Fitting an antibody Fv to the sulfur reduction protein DsrE

Our target is DsrE from the TACK group of archaea, possibly one domain of it: METLTIIVNGAPYGDEQVWNALRLATASISASIGMAVNVFLLGDSVSAAKKGQKTPEGYYNLEKMLRDLLANGAKVAACGTCLNSRAIPKEDLIEGIELGTMLKLAGWIKESTKVLSF

Our starting binder is this antibody Fv: VH: EVQLVQSGAEVKKPGESLKISCKGSGYSSTDGSIGWVRQMPGKGLEWMGIILPGNSFTRYSPSFQGQVTISADKSITTAYLQWSSLKASDTAMYYCARVDVENDEFTMHWGQGTLVTVSS VL: DIVMTQTPLSSPVTLGQPASISCRSSQSLLNGLGITMLYWLQQRPGQPPRLLIYEVSKRASGVPDRFSGSGAGTDFTLKISRVEAEDVGVYYCMQLLNLPVTFGGGTKVEIK

Modelled complex:
Amino acid sequence: METLTIIVNGAPYGDEQVWNALRLATASISASIGMAVNVFLLGDSVSAAKKGQKTPEGYYNLEKMLRDLLANGAKVAACGTCLNSRAIPKEDLIEGIELGTMLKLAGWIKESTKVLSF
Amino acid sequence: EVQLVQSGAEVKKPGESLKISCKGSGYSSTDGSIGWVRQMPGKGLEWMGIILPGNSFTRYSPSFQGQVTISADKSITTAYLQWSSLKASDTAMYYCARVDVENDEFTMHWGQGTLVTVSS
Amino acid sequence: DIVMTQTPLSSPVTLGQPASISCRSSQSLLNGLGITMLYWLQQRPGQPPRLLIYEVSKRASGVPDRFSGSGAGTDFTLKISRVEAEDVGVYYCMQLLNLPVTFGGGTKVEIK
């Protein structure tokens, strides 16, 4: 089975990088493609992991995208150092998102067939 | 044209094993996915699980996890649904269905169904 | 699991009159690609299901234009503009957003 690890750096809602990364994750884990998917949030992208996101009607919602990915078996981690630097406590995270370390990311990369960075 | 032809009806006793098949044609065995659906007599549809034969990716409905095995032989474009020990409650019609997206068009094709009857 | 709720359970209809079937999901079916993952199936008596409508409103190949789908978010409708004898059967909504795949309970359309 092929495994895709997506590393995400962009600012949520500040540009389209997080959005496009999660769109690719959604397509990759789909029944038509069938990859195992890991999503690792670094830097400013860790803010996408917060629960309680509200977006205007018709606008995309990164929390919903992440929750759907988790429901479909994706692994999602948010860099612990990056969260601490932004004063985001673990209890503010979407349920099922793991705390991430560079060691966890390296392990995911080692196990993956494909690695992409946004 | 895509076709799915399922193996014939089965009459079994509780405790017996069974493996039914879904043979496909008109598509590449590495494309799309094959799902299994149960329909108990007079009831609605229940999704059992899915396999992508190209990489053997498999997922089961929680209700069927550990109850059946889904597998495929891509060399003959065939998916399988298998029980190690049948129960009377397994009496039902079983369908395979193929899902694919090509040129942004969603397609779905169904086998004719396999009736499984489990009775003493 | 995403719960799919259909109404009505049964829809007896006079030939040539419209029929309308409602489906509600327990959560939004909009996926990360902007596609709403709601599908309609028809099962004629004694036959396997067949795809009628995909992604809310798109008719599958060979489906007559008297069938139409609409809706957004969590509320969806299948309409038959003029029911014909061949339209007798059970209609199911189905979601492909999240595993496990789930179906509505079905709506039986019959001629009265």

Numbering runs sequentially along each chain. Binder residues always carry the word heavy or light, and all others belong to the target. Every structure here is a model, and every verdict on binding comes from a computed assessment of the interface, with nothing measured.

Let us begin with the site, which has two helical stretches and a loop. Light L33, in CDR-L1, rests against R23, T26 and A27 on the first stretch. On the second, the backbone of light L30 hydrogen-bonds to K64, while light L97, light N98 and light L99 of CDR-L3 all bond to N72. At the loop, heavy N55 of CDR-H2 bonds to the backbone of G34.

1. If we introduce light Q27→K and light L30→R, what we see is looser predicted binding. In the starting design, light Q27 grazes D68 and light L30 bonds to K64, but the variant cannot be placed reliably. Extra positive charge near K64 may be unwelcome. We keep the starting design.

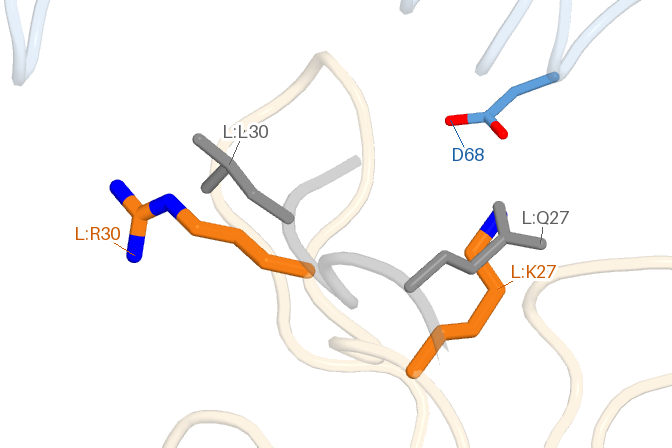
Light L30→R and light Q27→K are shown with target D68, with old side chains gray, new ones orange and target residues blue. The close-ups each come from a single predicted structure, whose polar contacts are dashed; a bond that most other predictions lack is treated as absent in the text.

2. Here light L30→Y with light L97→R sharply lowers predicted binding. Light L97 lies against D68 and bonds to N72 through its backbone. An arginine could in principle pair with that aspartate, but no dependable pose emerges to support the idea, and we cannot separate the two mutations.

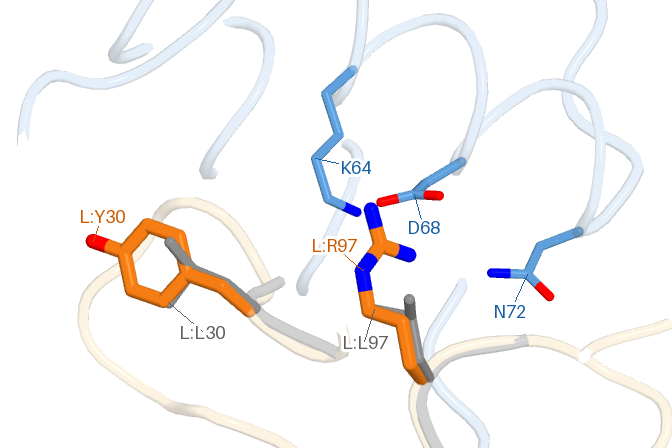
Light L97→R and light L30→Y are laid onto the earlier pose, beside target K64, D68 and N72.

3. The next variant carries light S28→Y and light L30→M, and its computed affinity falls below that of the start. Both original residues sit by K64, the serine only brushing it. Methionine keeps the backbone group that bonds there, and with the new pose uncertain, the contacts do not explain the loss.

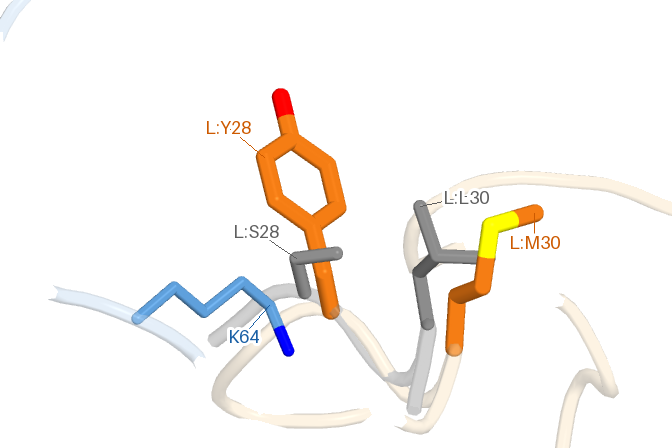
Light L30→M and light S28→Y are shown with target K64.

4. After heavy S28→T and light N98→Q, the binder shows a large loss in predicted affinity. Heavy S28, in CDR-H1, has no lasting contact, whereas light N98 touches A71 and bonds to N72. Glutamine carries the same amide one carbon farther out, which might spoil that bond, though we have no trustworthy pose to check.

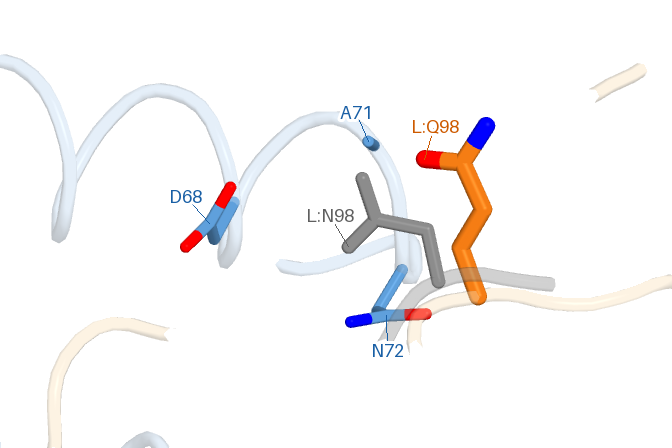
Light N98→Q is shown with target D68, A71 and N72.

5. If we introduce light L30→E and light G32→W, we see much looser modelled binding. Light G32 skims W19, R23, T26 and M65, close to where light L30 holds K64. The variant finds no convincing placement. Perhaps a spot that suits glycine has no room for tryptophan, although the glutamate may also contribute.

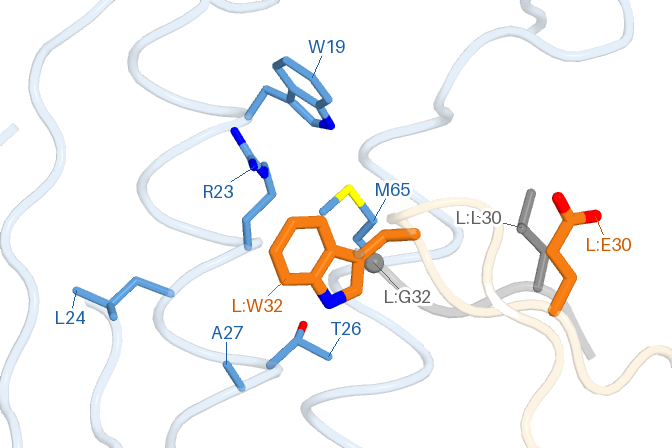
Light G32→W and light L30→E are shown with target W19, R23, L24, T26, A27 and M65.

6. Here heavy S33→T with light G32→E greatly lowers expected binding. Heavy S33, in CDR-H1, just reaches A31, and light G32 lies close to both helical stretches. Each mutation enlarges a small residue near the target, so crowding is plausible, but the new contacts are unresolved. The start remains the best design so far.

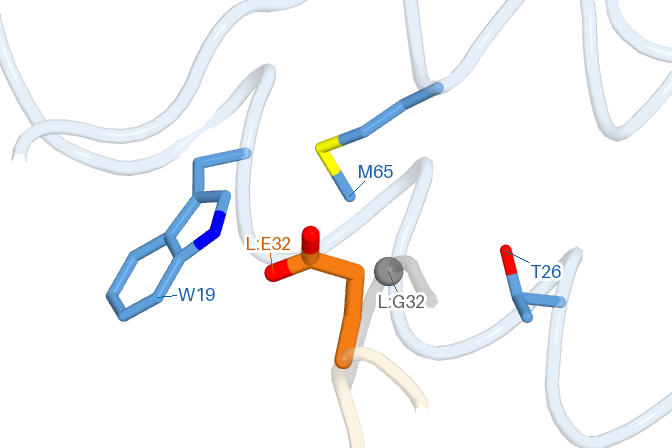
Light G32→E is shown with target W19, T26 and M65.

7. This variant carries heavy P53→S and light N98→H, and predicted affinity increases. The CDR-H2 proline has no stable contact, but serine meets M1 and bonds to the backbone of G34. In CDR-L3, histidine keeps the contact with A71 and trades the N72 bond for one to D68, whose carboxylate suits a ring NH donor. Either change could help, and we carry both forward.

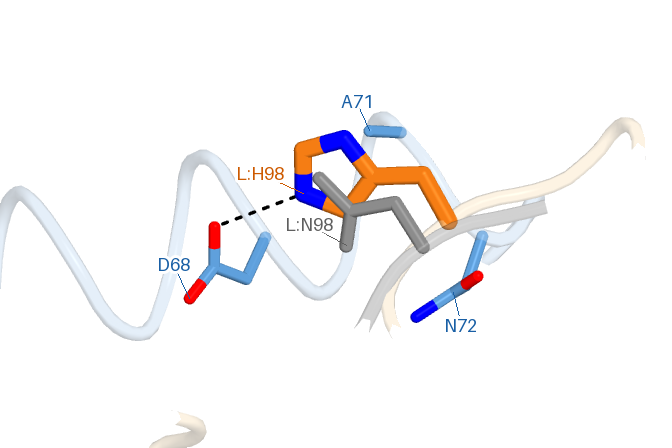
Light N98→H is shown with target D68, A71 and N72.

8. After heavy D31→Y and heavy S33→I, computed affinity drops far below that of the best design so far. Heavy D31 makes no persistent contact, but heavy S33 now bonds to the backbone of A31. Isoleucine is bulkier and has no hydroxyl to offer. That is a possible cause, though the variant's pose is unreliable.

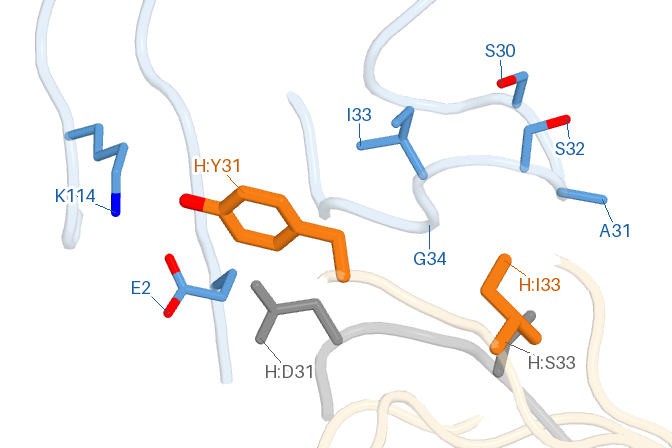
Heavy D31→Y and heavy S33→I are shown with target E2, S30 through G34, and K114.

9. If we introduce light G32→E and light L99→Y, predicted binding becomes much looser. We again replace the glycine beside W19 and M65, and we enlarge the leucine whose backbone bonds to N72. No clear pose results, so we can only suspect that the larger side chains keep these loops from seating.

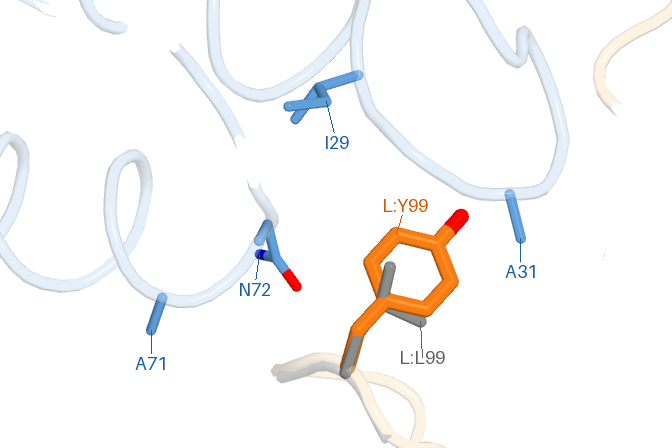
Light L99→Y is laid onto the earlier pose, beside target I29, A31, A71 and N72.

10. Here heavy S56→Y with light N31→D lowers modelled binding. Heavy S56 sits against M1, and light N31 lightly touches T26 and D68. Aspartate might be repelled by D68, or tyrosine might crowd M1, but the model is too uncertain to say. We stay with variant 7.

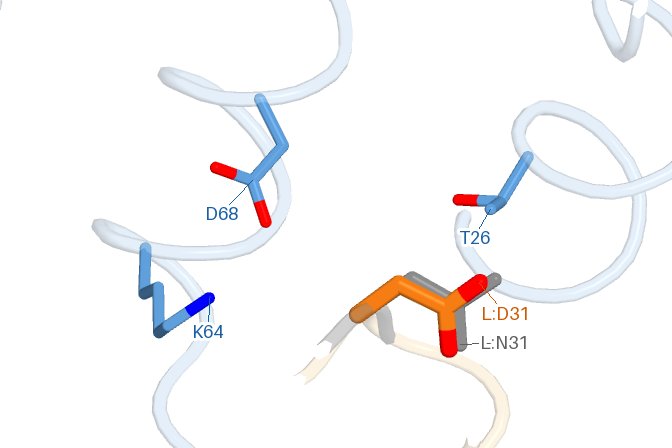
Light N31→D is shown with target T26, K64 and D68.

11. The next variant carries heavy L52→K and heavy V99→Y, and predicted affinity increases greatly. Lysine keeps leucine's contact with G34 and adds a bond to the backbone of I29, a natural job for a long chain tipped with an amine. The tyrosine, in CDR-H3, rests on A31 as valine does. Heavy S33 also gains packing and a backbone-to-backbone bond with A31, while the backbone bond of light L99 moves from N72 to A71. We keep both mutations without dividing the credit.

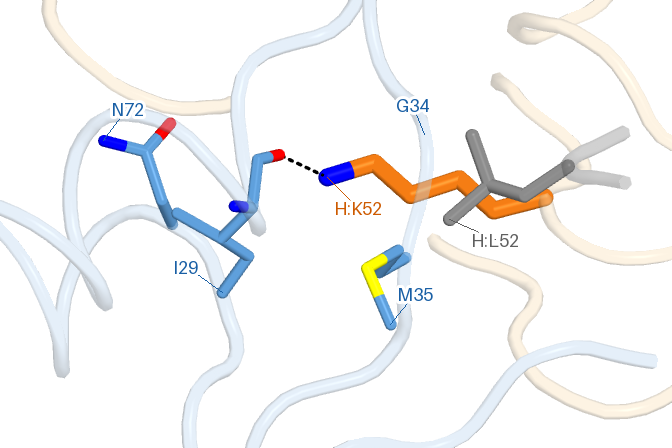
Heavy L52→K is shown with target I29, G34, M35 and N72.

12. After heavy K52→L and light H98→L, the binder shows a loss in expected affinity relative to variant 11. The leucines still touch G34 and D68, respectively, but the bonds to I29 and D68 disappear. Light position 98 also leaves A71, and light L99 switches back to N72. The polar groups seem useful at one or both positions, and we retain them.

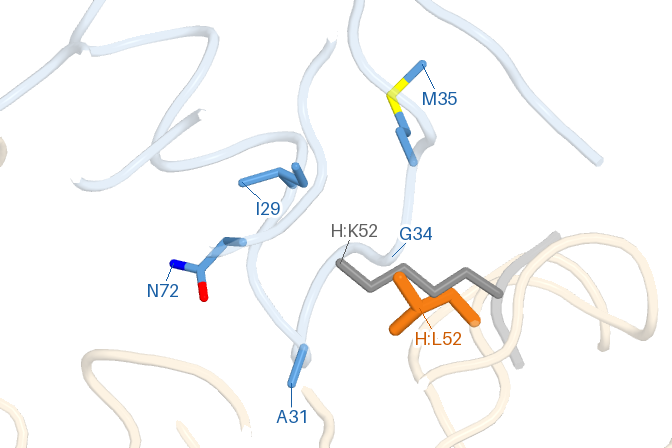
Heavy K52→L is shown with target I29, A31, G34, M35 and N72.

13. If we introduce heavy S33→N and heavy S53→L, we see far looser predicted binding. Asparagine only grazes A31, where serine packs and hydrogen-bonds. Leucine gives up the other serine's bonds to the backbones of M1, E2 and G34. The pose shifts, heavy K52 loses I29, and heavy Y99 loses A31, suggesting that the whole grip on this loop is disturbed.

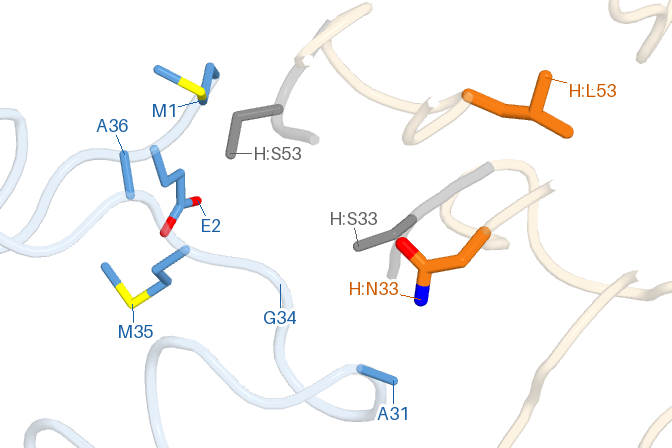
Heavy S33→N and heavy S53→L are shown with target M1, E2, A31, G34, M35 and A36.

14. Here heavy S53→R with light V101→F raises predicted binding over variant 11. Arginine surrenders serine's contacts and makes no steady ones of its own. However, the CDR-L3 phenylalanine reaches A31, which valine does not, and light L99 regains N72 while keeping A71. The new packing may outweigh the lost bonds, though neither mutation is tested alone. Since those bonds can be spared here, heavy S33→N looks the likelier culprit in variant 13. We keep both new residues.

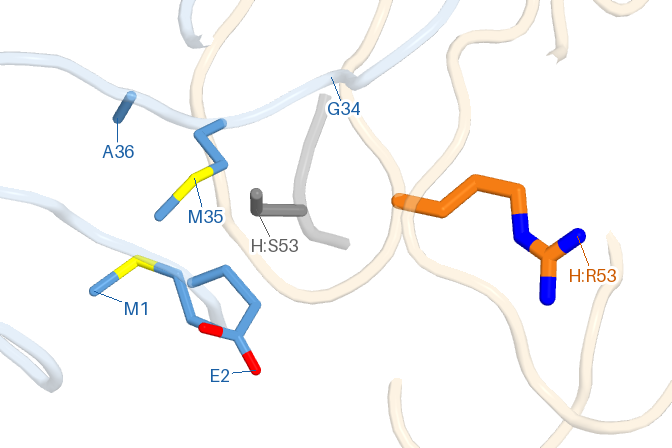
Heavy S53→R is shown with target M1, E2, G34, M35 and A36.

Variant 14 is the best overall, with a confidently modelled interface and predicted binding far above the start. Its net mutations are heavy L52→K, heavy P53→R, heavy V99→Y, light N98→H and light V101→F.

Here is its sequence: VH: EVQLVQSGAEVKKPGESLKISCKGSGYSSTDGSIGWVRQMPGKGLEWMGIIKRGNSFTRYSPSFQGQVTISADKSITTAYLQWSSLKASDTAMYYCARYDVENDEFTMHWGQGTLVTVSS VL: DIVMTQTPLSSPVTLGQPASISCRSSQSLLNGLGITMLYWLQQRPGQPPRLLIYEVSKRASGVPDRFSGSGAGTDFTLKISRVEAEDVGVYYCMQLLHLPFTFGGGTKVEIK

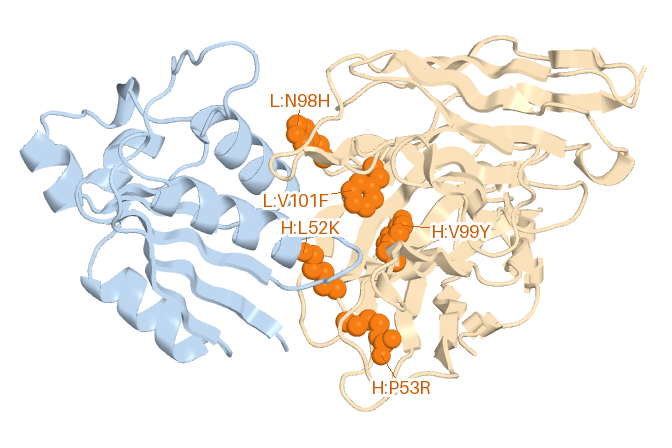
The whole final complex has the target in pale blue, the binder in pale orange and side chains that differ from the start as orange spheres.

So what does this target want? Around the A31 loop, the predictions favor hydrogen bonds to exposed backbone, from a small serine at heavy 33 and a long lysine at heavy 52. They also favor designs with aromatic rings against A31, at heavy 99 and light 101. On the helices, they favor a histidine donor at light 98 facing D68, with the backbone bonds of light 30, light 97 and light 99 intact. Leucine at light 33 supplies packing, though no variant tests it.

The predictions disfavor variants that enlarge light G32 or heavy S33, add charge to CDR-L1, or replace the leucines at light 30, light 97 and light 99. Because every mutation comes with a partner, each preference at a single position remains an inference.